# Mutational analysis of a nanobody designed against Fructilactobacillus fructivorans acetyl-CoA carboxylase

The starting design is a 122-residue nanobody (VHH) that sits with all three of its complementarity-determining regions (CDRs) against a set of strands and an adjoining loop of acetyl-CoA carboxylase from Fructilactobacillus fructivorans. All structures and effects on binding described here are computational predictions, not laboratory measurements.

Target sequence, which may be a single domain of the protein: MEAIPMNSDVTLAGNEILANIDHLFLRVPRTRYWMMIVNNVFDYEYDWFLSSKKKYQQERSQPLYVISNYDLEFLEAIVNYVGKRNLLTTYYRNFGNLVWPTAQRKIQS

Starting nanobody sequence: QVQLVESGGGLVQAGGSLRLSCAASGLTFSDYNMGWFRQAPGKEREFVAAISWSGSTHYADSVKGRFTISRDNSKNTQYLQMNSLKPEDTAVYYCAAKPGTIGTGPNPYYYWGQGTQVTVSS

The predicted pose of the binder on its target:
């Protein structure tokens, strides 16, 4: 019984996220950048944002990607994929006490 | 300064149609979840419809199949197409917005318009 290959969907999502980061991450002086991943429990999806804060200005969050496959193991795979290829710090919203299924660590920023 | 300005309200006969618009300024519109609420005299403000930054839509049961929410990010505008209107739809309709990072659930919307009156006569 052969397993269905899983990496193509993870790689496709991850590469789209990375491409969108490259497009939006302008490295503007005096601006902090980070990723925000939102557990959208109402729509059963994970929403990814590139967030930024310029000194003395309001925070901005620009959409990167929507993961409509509402499976925490799938999210974990994409987070690992993107994290190996990007140095931005990732923060998480609405994950409460959830634990990464593979890493077995609490999902916290 | 964030502003949300509704337009398109008015008086319409039962069974008729009306299209509301909400033009937004002072925010990066494409990053926001948008919504419509309404309040009839003597009643609590109630949810009508929402459209997320990604285009996902949600409707109150009382308007499903009759109302359609949409957005045009190039015009910083959301719309509410209201068909098959009933006298029960009479209310002040409010445009609302919240950042995409807050999620698409019912709470809380951060920015509100001043409202546009919709009156449906029998």
């Amino acid at each position: 019984m052969e397993a269905i290959p899983m990496n193509s969907d993870v790689t496709l999502a991850g590469n789209e996220i990375l491409a969108n980061i490259d497009h939006l991450f302008l490295r503007v002086p005096r601006t902090r950048y980070w990723m925000m991943i939102v557990n959208n429990v109402f729509d059963y999806e994970y929403d990814w944002f590139l967030s930024s804060k310029k000194k003395y200005q309001q925070e901005r969050s620009q959409p990167l990607y929507v993961i409509s496959n509402y499976d925490l193991e799938f999210l974990e795979a994409i987070v690992n994929y993107v994290g190996k290829r990007n140095l931005l710090t990732t923060y998480y919203r609405n994950f409460g006490n959830l634990v990464w299924p593979t890493a077995q660590r609490k999902i916290q920023s | 300064q964030v502003q949300l300005v509704e337009s398109g309200g008015g008086l319409v006969q039962a069974g008729g149609s009306l299209r509301l618009s909400c033009a937004a300024s002072g925010l990066t519109f494409s990053d926001y979840n948008m919504g419509w609420f309404r309040q009839a005299p003597g009643k609590e403000r109630e949810f009508v419809a929402a459209i997320s930054w990604s285009g996902s839509t949600h409707y109150a049961d009382s308007v499903k199949g009759r109302f359609t929410i949409s957005r045009d990010n190039s015009k910083n505008t959301q719309y509410l197409q209201m068909n098959s209107l009933k006298p029960e739809d009479t209310a002040v309709y409010y445009c609302a917005a919240k950042p995409g990072t807050i999620g698409t659930g019912p709470n809380p919307y951060y920015y509100w318009g001043q409202g546009t009156q919709v009156t449906v006569s029998s």

Residues are numbered sequentially along each chain, not by an antibody scheme. In CDR1, Thr28 rests against target Arg60, while Asp31 forms a salt bridge with that arginine and lies along target Ser61, Gln62 and Pro63. In CDR2, Trp53 covers target Asp47, Phe49, Pro63 and Val66, and His58 meets the target loop at Phe42 and Asp43. In CDR3, Thr101 contacts target Phe49 and Arg93, and Thr104 hydrogen bonds to target Asn40 and Asp43. Each mutant is made from, and compared with, the best design so far, termed the current lead.

(1) H58I has a predicted effect that is unfavorable for binding. In the starting design, His58 of CDR2 lies against target Phe42 and hydrogen bonds to target Asp43. With isoleucine there, the nanobody cannot be placed on the target with confidence. Isoleucine offers nonpolar surface but has neither a flat ring nor a polar group, which suggests that this loop needs more than a hydrophobic partner. The starting design remains the current lead.

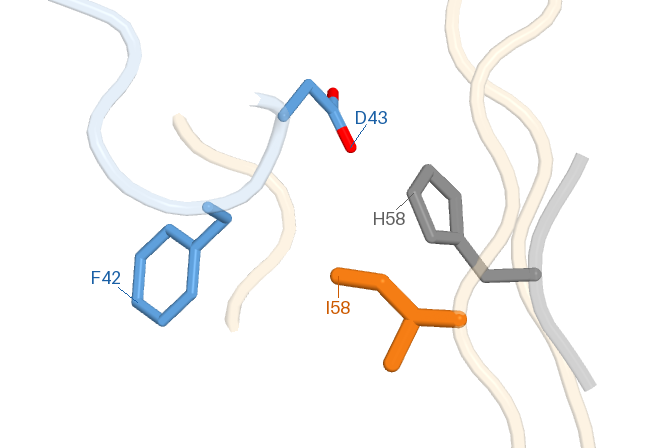
Close-up of H58I with target Phe42 and Asp43, showing the old side chain in gray, the new one in orange and the target residues in blue. Each close-up shows one of several predicted models, with close polar atoms joined by dashes; a bond that most other predictions lack is treated as absent in the text.

(2) Following W53L+I102W, the target is predicted to be bound less well than by the current lead. Trp53 of CDR2 spans target Asp47, Phe49, Pro63 and Val66, whereas Ile102 of CDR3 only grazes target Arg93. The mutant has no reliable binding geometry. Leucine may be too small to cover the largely nonpolar patch beneath the indole, or tryptophan may be too bulky at binder position 102, and the two effects cannot be separated. Neither mutation is kept.

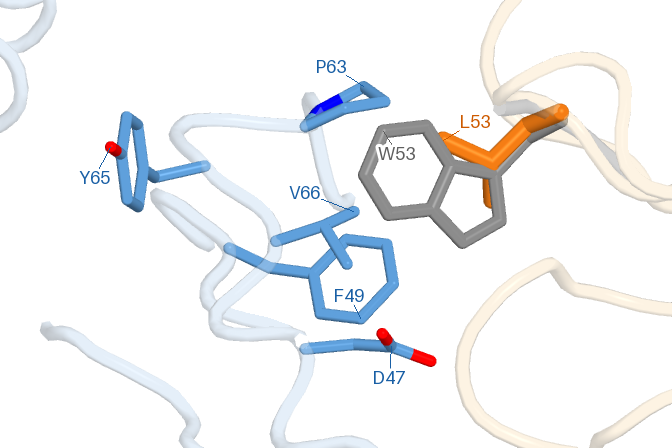
W53L, with the mutant overlaid on the earlier design's pose, beside target Asp47, Phe49, Pro63, Tyr65 and Val66.

(3) Owing to T28D, the modelled complex strengthens. Thr28 of CDR1 simply rests against target Arg60, and Asp28 preserves that contact while adding a salt bridge. Since binder Asp31 already pairs with the same arginine, its positively charged guanidinium group now lies next to a further carboxylate. Better charge complementarity with little change in size is the likely source of the gain. T28D is carried forward into the current lead.

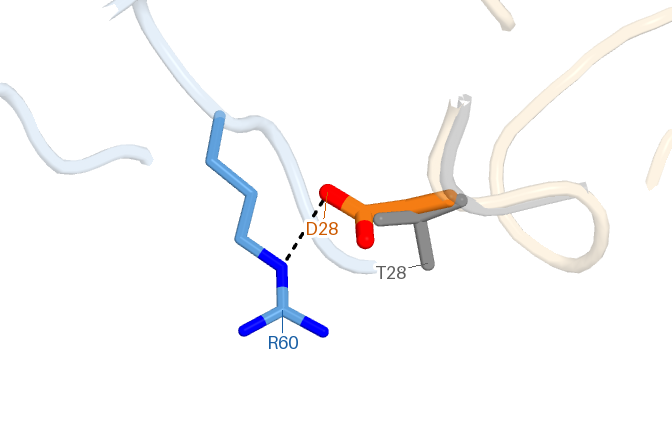
Close-up of T28D with target Arg60.

(4) The binder with T101Y+T104S is expected to bind the target about as avidly as the current lead. In CDR3, Thr101 touches target Phe49 and holds target Arg93 through backbone and side-chain hydrogen bonds. Tyr101 retains the backbone bond and spreads over target Phe49, Ser61 and Arg93, but gives up the side-chain bond. Ser104 keeps the hydrogen bonds that Thr104 makes to target Asn40 and Asp43 and gains contact with target Phe42. The mutations may each be neutral or may offset one another, and the current lead is unchanged.

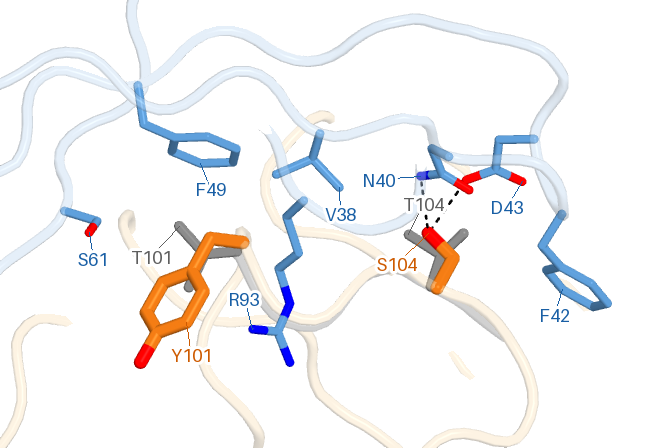
T101Y+T104S among target Val38, Asn40, Phe42, Asp43, Phe49, Ser61 and Arg93.

(5) For D31E+W53D, the computed effect on binding is strongly unfavorable. In the current lead, Asp31 of CDR1 pairs with target Arg60, and Trp53 of CDR2 covers the patch around target Phe49. No dependable placement emerges for the mutant. Aspartate at binder position 53 removes a broad aromatic surface and would bring a negative charge close to target Asp47. Glutamate preserves the charge at position 31, although its extra length could disturb the fit. Either may contribute, and both are discarded.

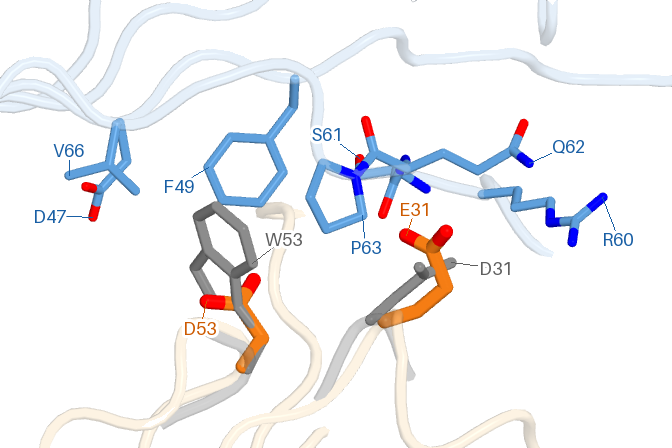
D31E+W53D, superimposed on the earlier design's pose, with target Asp47, Phe49, Arg60, Ser61, Gln62, Pro63 and Val66.

(6) After Y111V, the target is expected to be bound far more weakly than by the current lead. Tyr111 of CDR3 makes only marginal contact with target Gln58, yet the position of the valine mutant on the target is uncertain. The interface contacts do not explain so large a loss. One possibility is that the aromatic ring supports the conformation of CDR3 in a way that a small, branched side chain cannot. The binder retains Tyr111.

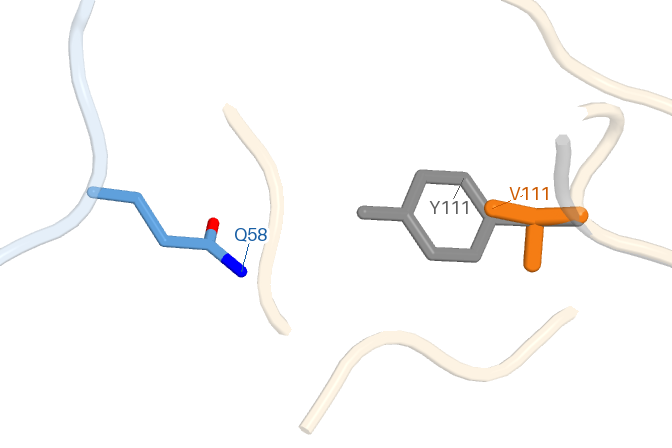
Y111V near target Gln58, with the mutant laid over the earlier design's pose.

(7) As a result of D28I+D31K, the predicted complex weakens greatly. Both CDR1 aspartates form salt bridges with target Arg60 in the current lead, and Asp31 also lies along target Ser61, Gln62 and Pro63. The mutant adopts no well-defined binding mode. Isoleucine removes one negative charge and lysine reverses the other, so attraction to the arginine plausibly turns into repulsion, although the share due to each mutation is unknown. Both aspartates stay.

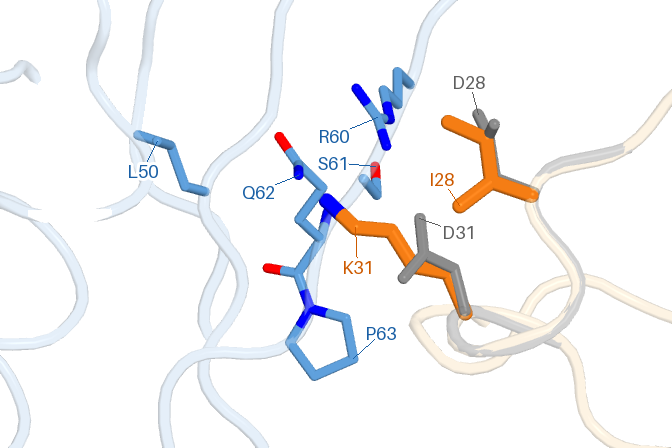
D28I+D31K, placed in the earlier design's pose, with target Leu50, Arg60, Ser61, Gln62 and Pro63.

(8) The binder with T104S is predicted to bind the target more avidly than the current lead. Ser104 of CDR3 maintains the hydrogen bonds to target Asn40 and Asp43 and also settles against target Phe42. Serine keeps the hydroxyl of threonine but lacks its methyl group, which may allow a closer fit to the target loop. Because the same mutation gives no net gain in mutant 4, the accompanying T101Y probably cancels its benefit there. The current lead now carries T28D+T104S.

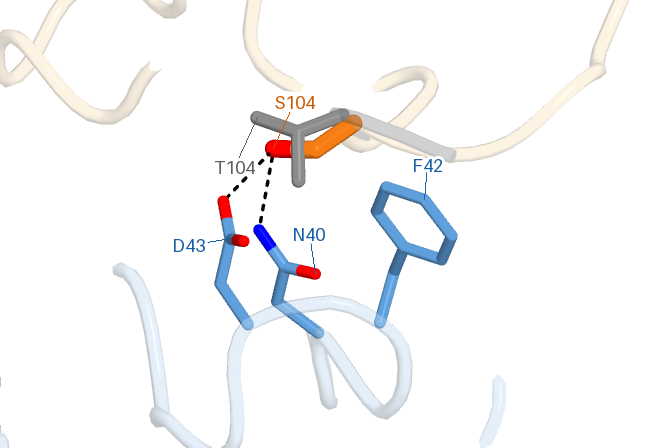
Close-up of T104S with target Asn40, Phe42 and Asp43.

(9) S52Y is computed to be highly unfavorable for binding. Ser52 of CDR2 is only just in contact with target Asp43, and the tyrosine mutant yields no trustworthy arrangement of the two chains. A residue that contributes little directly can still occupy a confined space. Here a large ring may crowd the target loop at Phe42 and Asp43, or displace the neighboring binder Trp53. Serine is retained.

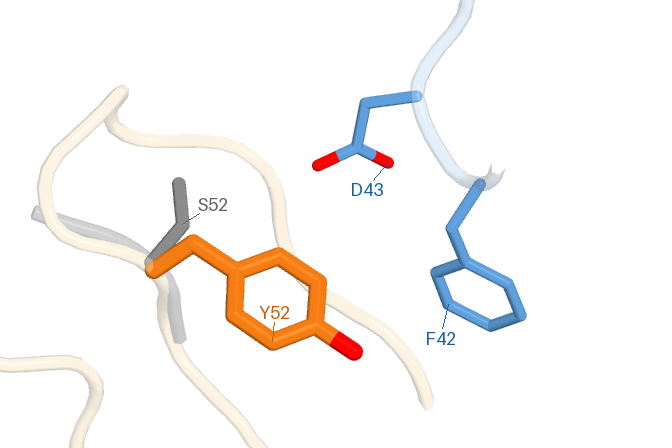
S52Y, overlaid on the earlier design's pose, next to target Phe42 and Asp43.

(10) Following S104G, modelled binding to the target is poorer than that of the current lead. Ser104 of CDR3 hydrogen bonds to target Asn40 and Asp43 and touches target Phe42, whereas Gly104 is left with only a backbone hydrogen bond to Asn40. The advantage of serine over threonine therefore seems to depend on reducing bulk while keeping the hydroxyl. Glycine may also make the loop more flexible. The binder keeps Ser104.

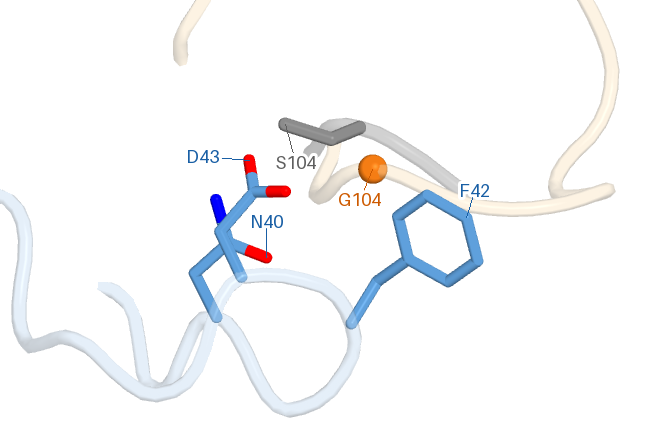
Close-up of S104G with target Asn40, Phe42 and Asp43.

(11) With T101Y+G105M, the complex is predicted to weaken sharply. In CDR3 of the current lead, Thr101 sits against target Val38 and Phe49 and hydrogen bonds to target Arg93, while Gly105 brushes target Phe42. The mutant's contacts cannot be assigned reliably. Tyr101 is compatible with a defined interface in mutant 4, which casts suspicion on adding a long side chain where the binder has glycine. G105M is not examined alone, however, so this remains an inference. Neither mutation is adopted.

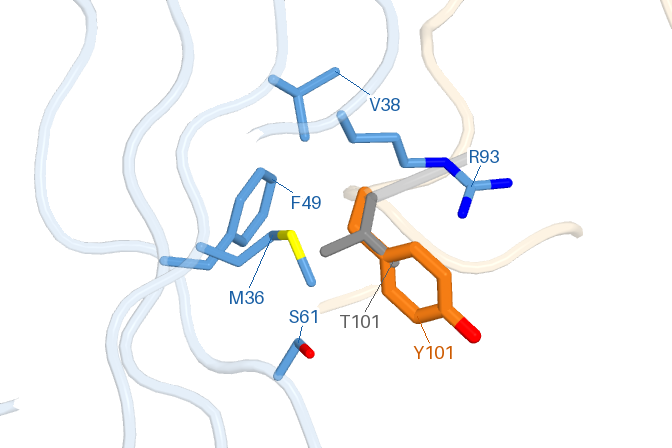
Close-up of T101Y with target Met36, Val38, Phe49, Ser61 and Arg93.

(12) The binder with S52R+T101W is expected to bind much less avidly than the current lead. The mutations replace Ser52 of CDR2, at the edge of target Asp43, and Thr101 of CDR3, which fits among target Val38, Phe49 and Arg93. No convincing bound orientation results. Arginine could in principle pair with the target aspartate, but it may, like tyrosine, be too large for binder position 52. Tryptophan adds further bulk and removes the threonine hydroxyl. The current lead stands.

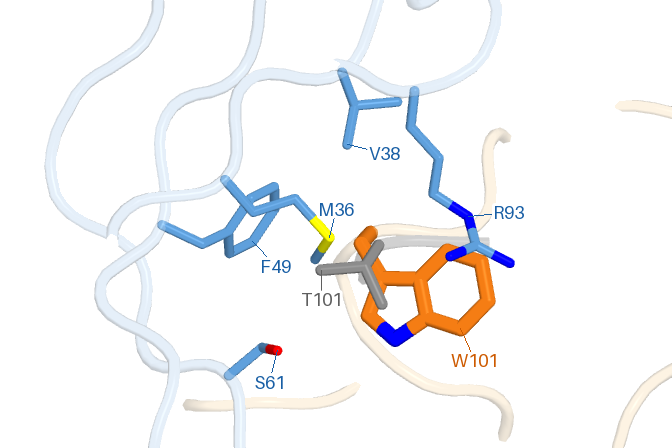
Close-up of T101W with target Met36, Val38, Phe49, Ser61 and Arg93.

(13) For H58L, the predicted effect is very unfavorable for binding. His58 of CDR2 still contacts target Phe42 and hydrogen bonds to target Asp43 in the current lead, and the leucine mutant cannot be positioned with any certainty. Together with mutant 1, this suggests that an aliphatic side chain, however it is branched, does not replace an imidazole that can both lie against a ring and bond to a carboxylate. Histidine is kept.

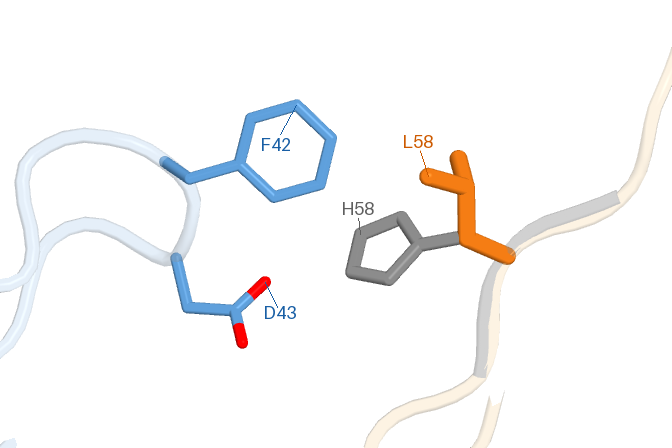
H58L, superimposed on the earlier design's pose, with target Phe42 and Asp43.

(14) Following W53R+T101E, the target is computed to be bound far less well than by the current lead. Trp53 of CDR2 and Thr101 of CDR3 both contact target Phe49, the former alongside target Pro63 and Val66 and the latter alongside target Val38. Although the new charges are complementary to nearby target Asp47 and Arg93, the mutant finds no credible binding mode. The cost of burying charged groups on this mostly hydrophobic surface may exceed any gain from ion pairing. Both mutations are dropped.

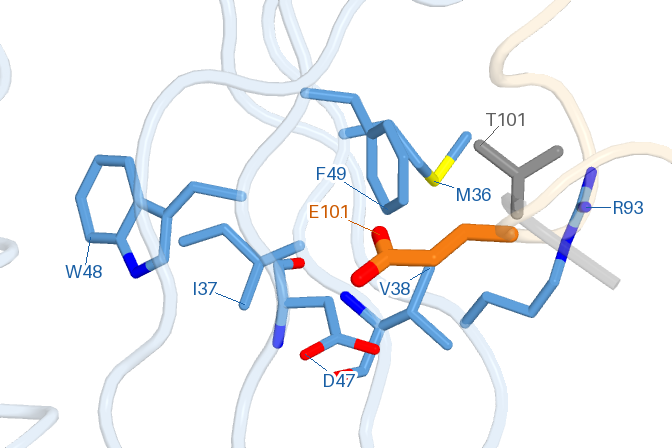
T101E, with the mutant set in the earlier design's pose, among target residues including Met36, Val38, Asp47, Phe49 and Arg93.

(15) Owing to D28Y+S52Y, the modelled complex weakens substantially. In CDR1, Tyr28 leans on target Arg60 but cannot form the salt bridge made by Asp28. In CDR2, residue 52 exchanges a slight contact with target Asp43 for equally slight ones with target Asn40 and Phe42. The nanobody also shifts: its Gly26 backbone hydrogen bonds to target Gln58, its Asp31 bonds to the backbone of target Ser61, and its Thr101 moves from target Val38 to Met36. These new contacts evidently do not compensate. S52Y is already very damaging alone, so the cost of D28Y is unclear, and neither is carried forward.

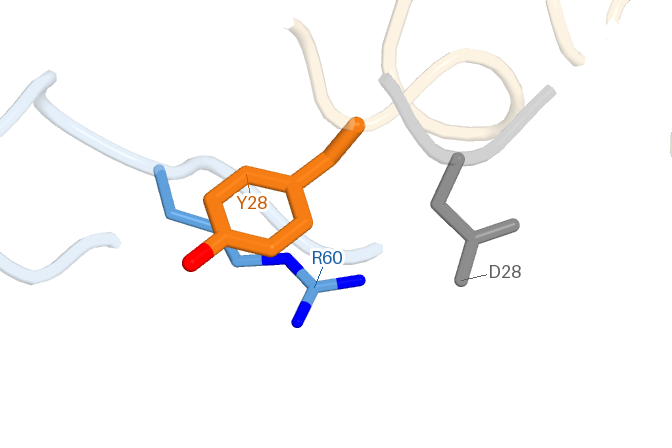
Close-up of D28Y with target Arg60.

(16) The binder with D31N+S52Y is predicted to hold the target far less avidly than the current lead. Asp31 of CDR1 pairs with target Arg60 and lies against target Gln62 and Pro63, while Ser52 of CDR2 skims target Asp43. The mutant's placement is unresolved. Asparagine keeps the shape of aspartate but lacks the charge needed for a salt bridge. Since S52Y alone could account for the loss, however, the result says little about D31N. The current lead is retained.

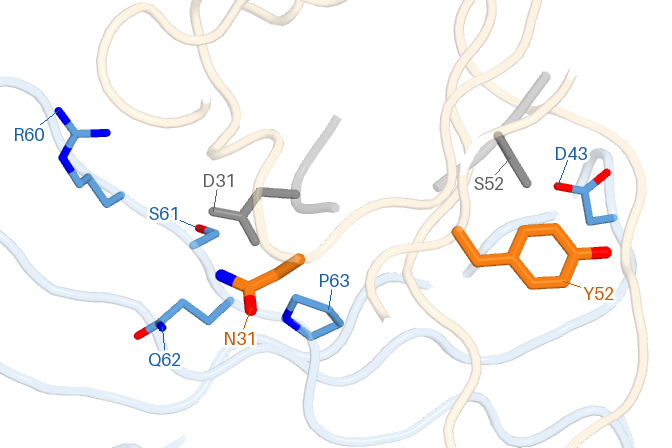
D31N+S52Y with target Asp43, Arg60, Ser61, Gln62 and Pro63.

(17) For S56N+I102S, the computed effect on binding is strongly favorable. Ser56 of CDR2 scarcely reaches target Asp43, whereas Asn56 rests against it and hydrogen bonds to both target Asp43 and Glu45. The longer side chain ends in an amide well suited to donating hydrogen bonds to carboxylates. In CDR3, Ser102 is as peripheral to target Arg93 as Ile102. The contacts point to S56N as the likelier cause, but the mutations are not separated, and replacing a little-used hydrophobic side chain may also help. Both are carried forward.

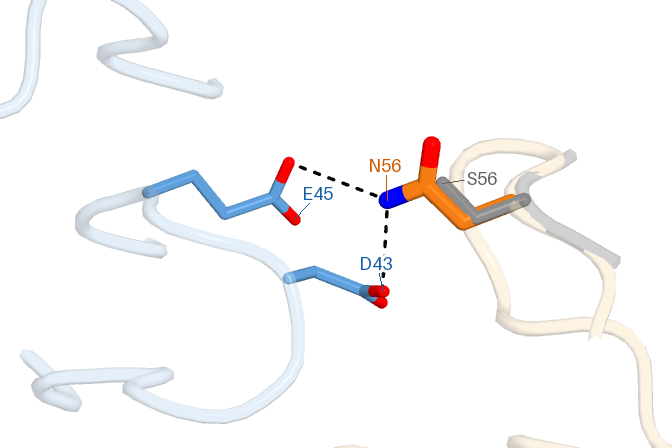
Close-up of S56N with target Asp43 and Glu45.

The best design overall is mutant 17, which carries T28D+S56N+I102S+T104S. It is predicted to bind far better than the starting design, and its interface is modelled with confidence.

Final nanobody sequence: QVQLVESGGGLVQAGGSLRLSCAASGLDFSDYNMGWFRQAPGKEREFVAAISWSGNTHYADSVKGRFTISRDNSKNTQYLQMNSLKPEDTAVYYCAAKPGTSGSGPNPYYYWGQGTQVTVSS

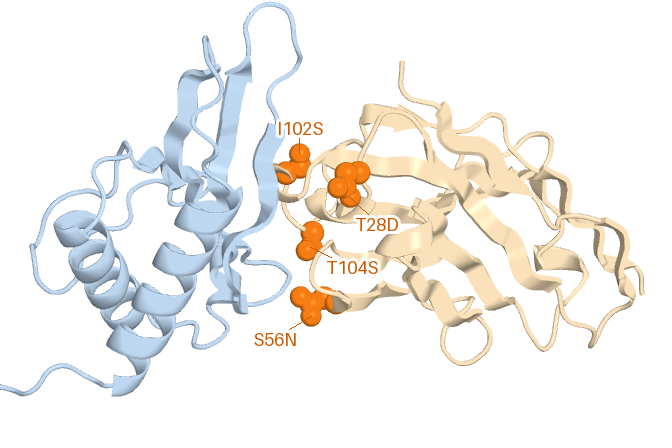
The whole final complex, with the target in pale blue, the binder in pale orange and the side chains that differ from the starting design as orange spheres.

On the target's strands, the predictions favor a binder that offers negative charge to target Arg60, here through Asp28 and Asp31, and uncharged side chains to the surface around target Phe49. That surface is best served by a broad aromatic ring at binder position 53 and a compact threonine at position 101, which also hydrogen bonds to target Arg93. The evidence for binder positions 31, 53 and 101 comes from contacts and double mutants only. Along the target segment from Asn40 to Glu45, the predictions favor modestly sized hydrogen bond donors on the binder: asparagine at 56, histidine at 58 and serine at 104.

The predictions disfavor aliphatic residues at binder position 58, loss of the hydroxyl at 104, and combinations that strip the negative charge from CDR1 or place charges at 53 and 101. They also argue against assuming that a residue with little target contact is free to change. The favored binder keeps a small side chain at 52, tyrosine at 111 and, less certainly, glycine at 105.